Target, a bacterial DUF4410 domain-containing protein: MACRSFVRTIWWLALTPLFGCVAVEPASTQLQIREFQTRTYPVRDSKLVMKALINALQDEGFIVKHANTDLGLISATKETNVENPNFALLMGLFGGNEARWRKVAIVECSANVTEFGDETKVRVNFQVKTLDNRGEVMDVRSVSDAEFYRQFFSKVDKSVFIQRQQL

Starting nanobody (VHH): QVQLQESGGGLVQPGGSLRLSCAASGRLYVPTLSSWFRQAPGKEREFVAVASSNGDKTFYADSVQGRFTVSRDDAKNTVYLQMNSLKPEDTAVYYCAILDLPGGFGLEEYWGQGTQVTVSA

Predicted complex (target, then binder):
């Protein structure tokens, strides 16, 4: 439920505002998420767009694990050490066999690149896994933030432009 | 800029309870792990608890296992620490930390300024 506050300011009364509500935005629906995970390019050659996407991912430090040109499928990962070194040291020395701490975050990208008439449609999906010191999953979070995807596609857009100039 | 602010600390008798809250100001993009740490005077900061992004997995330091419960409210971007059966050894400044993935794919950890918890007769 969204709530709005209305503050009526009367300077000569020097009173605090009557009251305010913080509106909480609802989570994106699956349809909304699919929409901002998708970008269409005015490029018939889907292989050019696929190459541009791979280059953009690599520029961001991803390692491409699989790329299937015929199906337009890409998977890529980026691993980051997320250990707190002081905490890991203490738990390694004193925590025993049951000690757990975060160690690795893995950002996983799945992408689908599809020809659509004279255009190419790209959908990307990101997910973040955080693993503990024993390799077990502490967290899995799908990326559903619209601005995150806008920023990523800004990089893909630039990569597509560069690829088109080279061909 | 994201800033975290803890609240709910205070003075409590042994055996009592407190509930700490951690609220973010600013935009979190992809918050993942949310953690609580504490630091007593003259000691190193130590791990207390961590929750997964949807709250389905939680992990605790041995010293607080069974007494403390970490939880989240995703709608409010708020992390909680329910502290029961408090002991004088729990006296410390409590800090929250949230691990986020902003749009540049560099993971960032944000820390709060801390809230004092004092357990004494």

The site was a hydrophobic surface where strand residues V107, F126 and V128 of the target met its helical F148 and F152, with charged residues around the edge. The nanobody placed L101 and F105 of CDR3 on this surface. CDR1 lay along target D145, E147 and F148, and CDR2 hydrogen-bonded to target V137 and D139.

Numbering is sequential along each chain, not Kabat or IMGT. All structures and binding outcomes here were computed, and none was measured. Each trial made swaps in the nanobody and was compared with the reference, meaning the best design up to that point.

Trial 1 combined T32→V in CDR1 with S52→R in CDR2, and predicted affinity was much lower. T32 had rested against target V128, and S52 against D139. The nanobody now docked differently, with the valine on target V104 and the arginine against F94, D132 and M138, hydrogen-bonded to the L131 backbone. An arginine beside an aspartate looks attractive, but no salt bridge to D139 appeared.

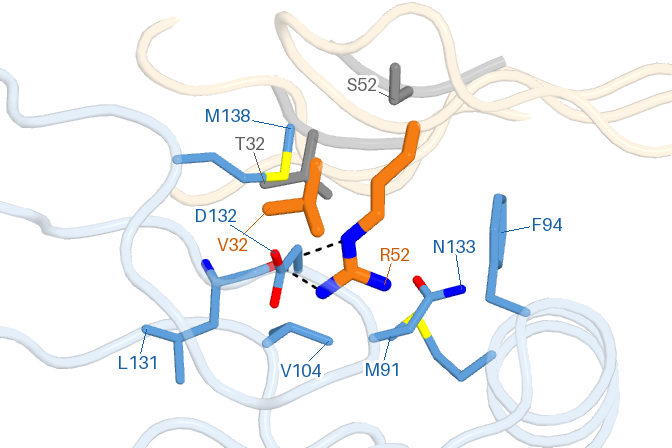
S52→R and T32→V near target F94, V104, L131, D132 and M138, with the old binder laid onto the new pose (old side chains gray, new ones orange, target residues blue). Here and below, any dashes link polar atoms that lie close in one sampled model; the text goes by what most predictions agree on, which may be fewer bonds.

Trial 2, S35→W in CDR1 plus F105→M in CDR3, lowered predicted affinity. The tryptophan reached target F87 and L90, where serine had made no steady contact. Methionine kept the aromatic partners of F105 (target F62, F126, F148 and F152) and its backbone hydrogen bond to K78, but lost E60 and V107. The salt bridge from binder E109 to target R102 also went. A flexible chain may have filled this pocket less well than a ring, though neither swap was tested alone.

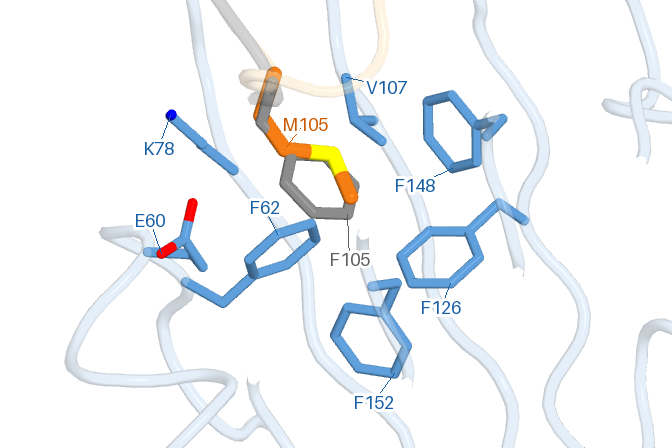
F105→M among target E60, F62, K78, V107, F126, F148 and F152.

In trial 3, R27→Y in CDR1 and L99→Y in CDR3 gave far lower predicted affinity. R27 had formed a salt bridge with target D145, and its replacement found no lasting partner. Position 99 moved from target V82 to F87 and L90 in a different binding pose. Either the lost charge pair or the extra bulk could have been responsible.

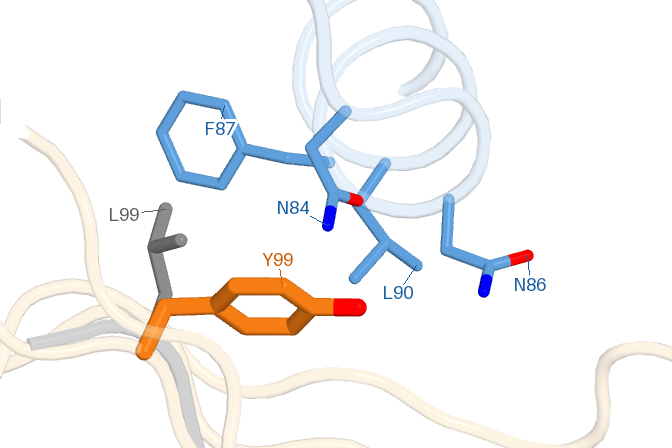
L99→Y near target N84, N86, F87 and L90, with the old binder laid onto the new pose.

Trial 4 changed only L101→F in CDR3, and predicted affinity dropped sharply. Leucine had touched target V107 and F148, whereas the ring sat against A105, V107 and V128. The pose shifted, separating binder T32 from target V128 and binder S53 from target R141. The larger side chain apparently fitted only by disturbing the other loops.

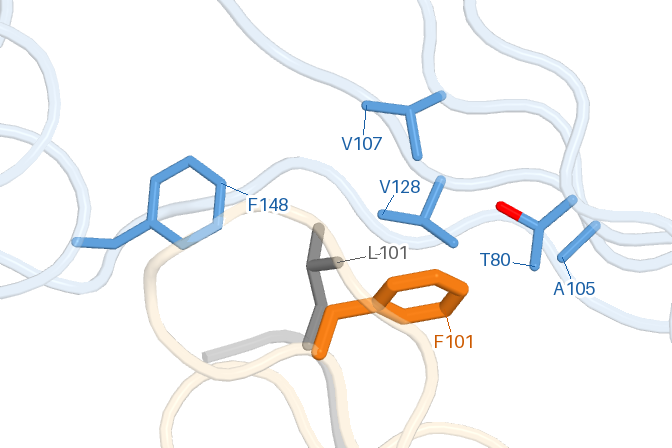
L101→F beside target A105, V107, V128 and F148.

Trial 5 paired L101→K with G103→Y, both in CDR3. Predicted affinity was much lower, and the nanobody could not be placed reliably. Leucine's neighbours, target V107 and F148, would offer a lysine nothing to offset its charge. The glycine had only grazed target F148, Q151 and K155, but tyrosine may have been too large there.

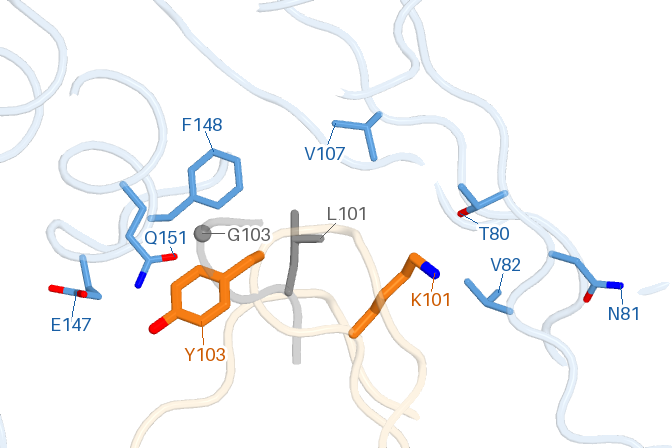
G103→Y and L101→K with target V107, E147, F148 and Q151.

With Y29→R in CDR1, trial 6 came out lower in predicted affinity. Tyrosine had lain against target E147 and F148. Arginine touched D145 and E147 without forming a salt bridge, and it left F148. This suggested that an aromatic ring was worth more here than a positive charge near the two acids.

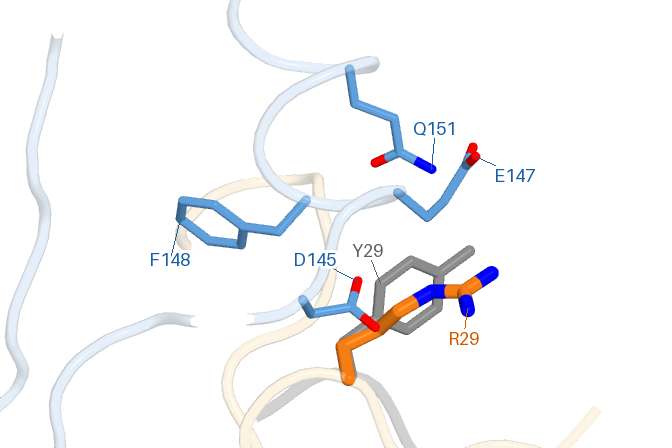
Y29→R beside target D145, E147, F148 and Q151.

Trial 7 made K57→G in CDR2 and L99→F in CDR3, and predicted affinity fell a long way. K57 had hydrogen-bonded to the backbone of target V137 and leaned on M138, while L99 had covered target V82. No trustworthy pose emerged, so the cost of removing the lysine could not be separated from that of enlarging the leucine.

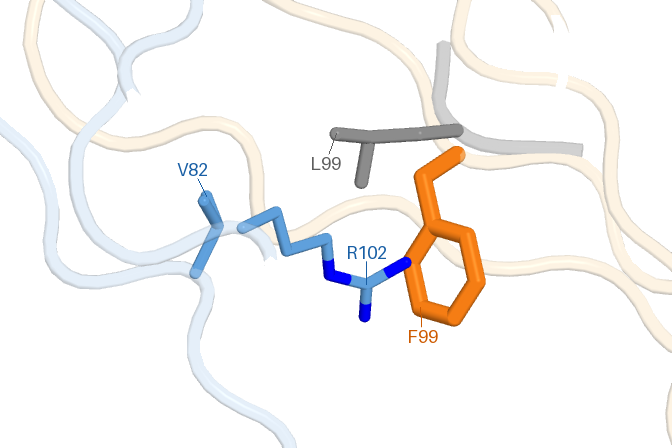
L99→F near target V82 and R102, with the variant laid onto the earlier design's pose.

For trial 8, S53→N in CDR2 and G103→N in CDR3, predicted affinity was far lower and the docking uncertain. S53 had hydrogen-bonded to target D139 through both backbone and side chain while touching R141. Such close polar pairing probably favored a short side chain, although the change at 103 may also have hurt.

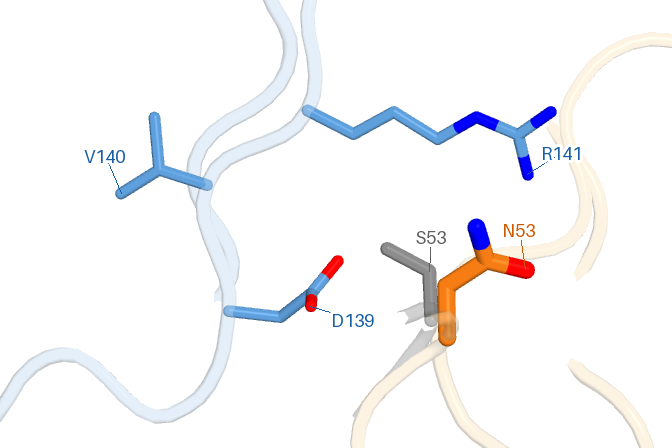
S53→N beside target D139, V140 and R141.

Trial 9 tested N54→G in CDR2 alone and gave much lower predicted affinity. Asparagine had only brushed target D139, and glycine made no steady contact, so the contacts did not explain a loss this large. Added loop flexibility was one possible cause.

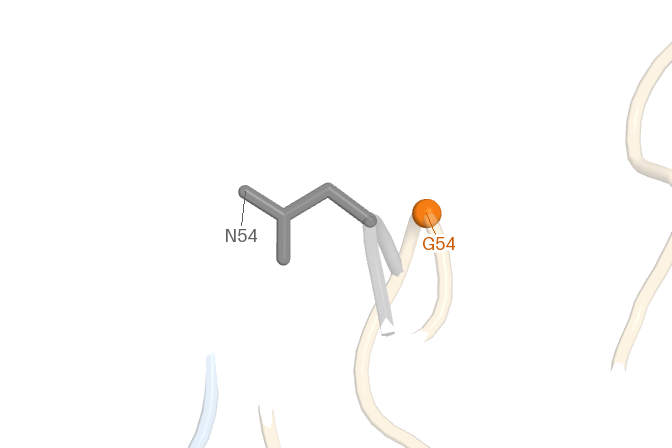
N54→G, with no target residue close enough to be drawn.

In trial 10, L107→N in CDR3 left predicted affinity far below the reference. Leucine had spanned target T80 and V82, and asparagine kept only V82. Binder L101 also lost target F148, and binder F105 lost target V107. The leucine therefore seemed to support the rest of CDR3 in a way a polar amide could not.

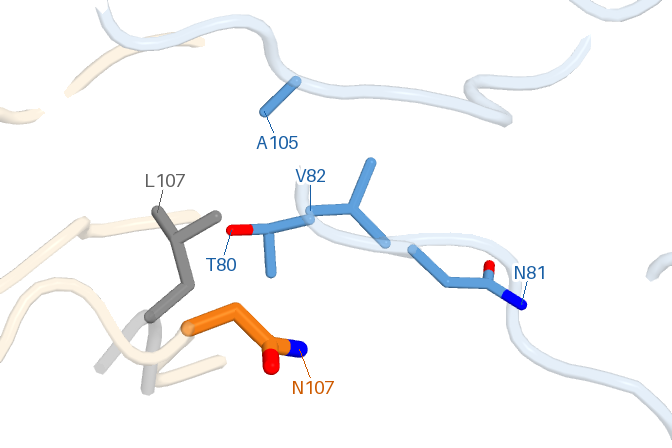
L107→N near target T80, N81, V82 and A105.

Trial 11 combined N54→G in CDR2 with G103→P in CDR3, and predicted affinity was higher. Position 54 again had no steady partner, but in a shifted pose the proline settled against target F148 and Q151, which glycine had hardly reached. Since N54→G alone had been harmful, the proline was the likely source of the gain. Its compact ring adds nonpolar surface and restrains the backbone, which the tyrosine and asparagine tried there would not do in the same way. Both swaps were carried forward into the new reference.

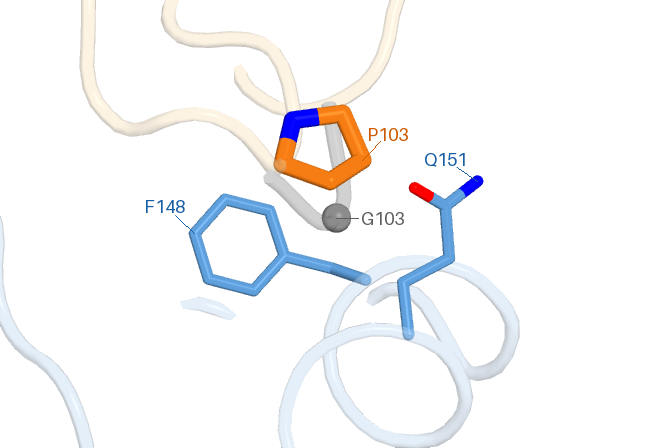
G103→P beside target F148 and Q151.

Trial 12 added T32→W in CDR1 and L101→K in CDR3. Predicted affinity was much lower, with no dependable pose. In the reference, T32 touched target V128, and L101 sat among target V107, V128 and F148. Bulk and charge had thus arrived on the same hydrophobic patch, and either could have disrupted it.

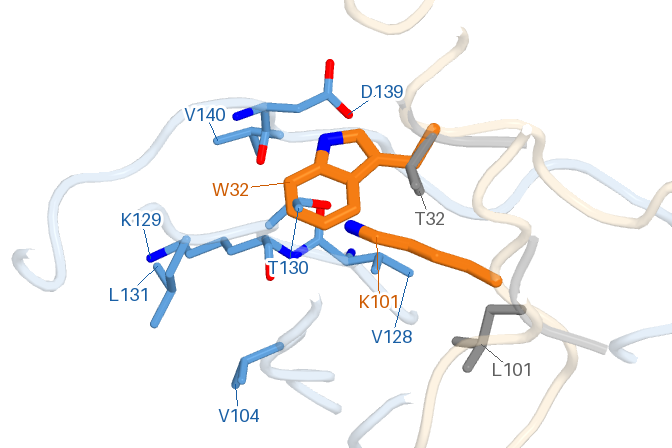
T32→W and L101→K near target V104, V128, T130 and D139, with the variant laid onto the earlier design's pose.

Trial 13, G104→S in CDR3, raised predicted affinity. Like glycine, serine only skimmed target E60 and K78, and it added a faint contact with K155. The clearer changes were in CDR1, where R27 gained target E147, and Y29 gained contact with target F148 and a hydrogen bond to Q151. The benefit may have been indirect, through the shape of CDR3 and the seating of the nanobody. This design became the reference.

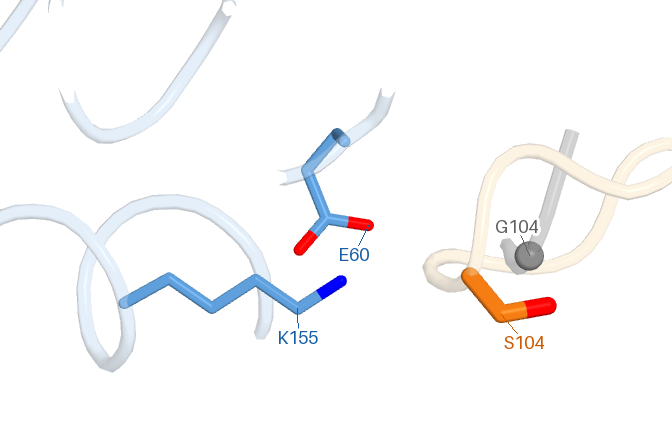
G104→S near target E60 and K155.

After Y29→L in CDR1, in trial 14, predicted affinity was far lower. Leucine lay against target D145 and E147, without tyrosine's contact with F148 or its hydrogen bond to Q151. Binder R27 also lost target E147, and framework W111 lost target F87. As with arginine earlier, the loss pointed to a need for tyrosine's ring, and here perhaps its hydroxyl too.

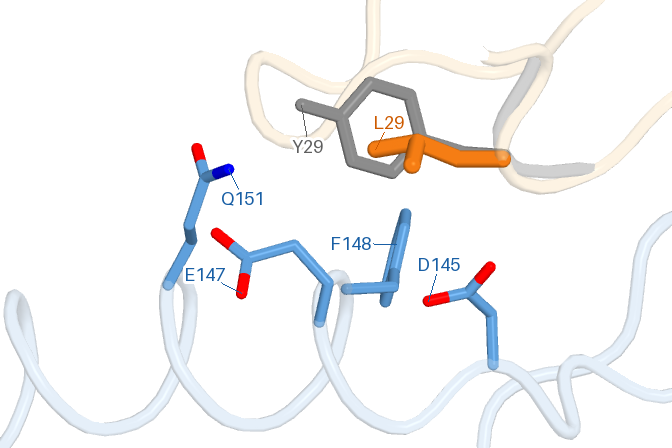
Y29→L beside target D145, E147, F148 and Q151.

Trial 15 made L107→I in CDR3, and predicted affinity went down. Leucine in the reference touched target T80, V82 and A105, while isoleucine missed T80, as asparagine had. The two isomers differ in where they branch, so shape appeared to matter as well as hydrophobicity.

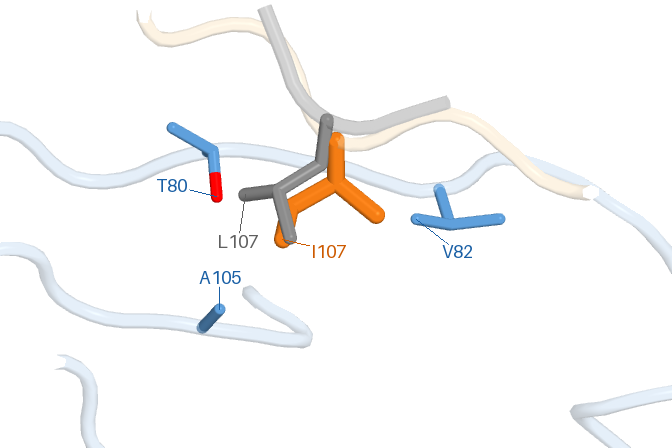
L107→I near target T80, V82 and A105.

The best design came from trial 13 and carried N54→G, G103→P and G104→S. Its predicted affinity was much higher than that of the start, and its interface was modelled with confidence.

Final sequence: QVQLQESGGGLVQPGGSLRLSCAASGRLYVPTLSSWFRQAPGKEREFVAVASSGGDKTFYADSVQGRFTVSRDDAKNTVYLQMNSLKPEDTAVYYCAILDLPPSFGLEEYWGQGTQVTVSA

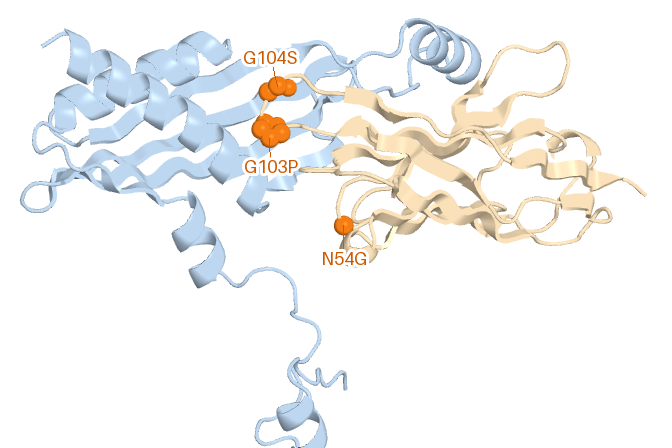
The whole final complex, with the target pale blue, the binder pale orange and the side chains changed by N54→G, G103→P and G104→S as orange spheres.

Against this target, the predictions favored a CDR3 closely fitted to the hydrophobic surface. That meant phenylalanine at binder 105 in the aromatic pocket, leucine at 101 against target V107, V128 and F148, and leucine at 107 reaching target T80. Proline at binder 103 covered target F148 and Q151 and, in the final design, made a backbone hydrogen bond to K155. Serine did better than glycine at binder 104.

Around that core, the favored design kept binder Y29 on target F148 and Q151. It also kept hydrogen bonds from binder S53 and K57 to target D139 and V137, and salt bridges from binder R27 and E109 to target D145 and R102, although these polar contacts were not tested individually. The predictions went against a larger ring at 101, a polar or β-branched residue at 107, arginine or leucine at 29, and glycine at 54 on its own. Lysine at 101 and aromatics at 99 also fared poorly, but were only seen alongside other swaps.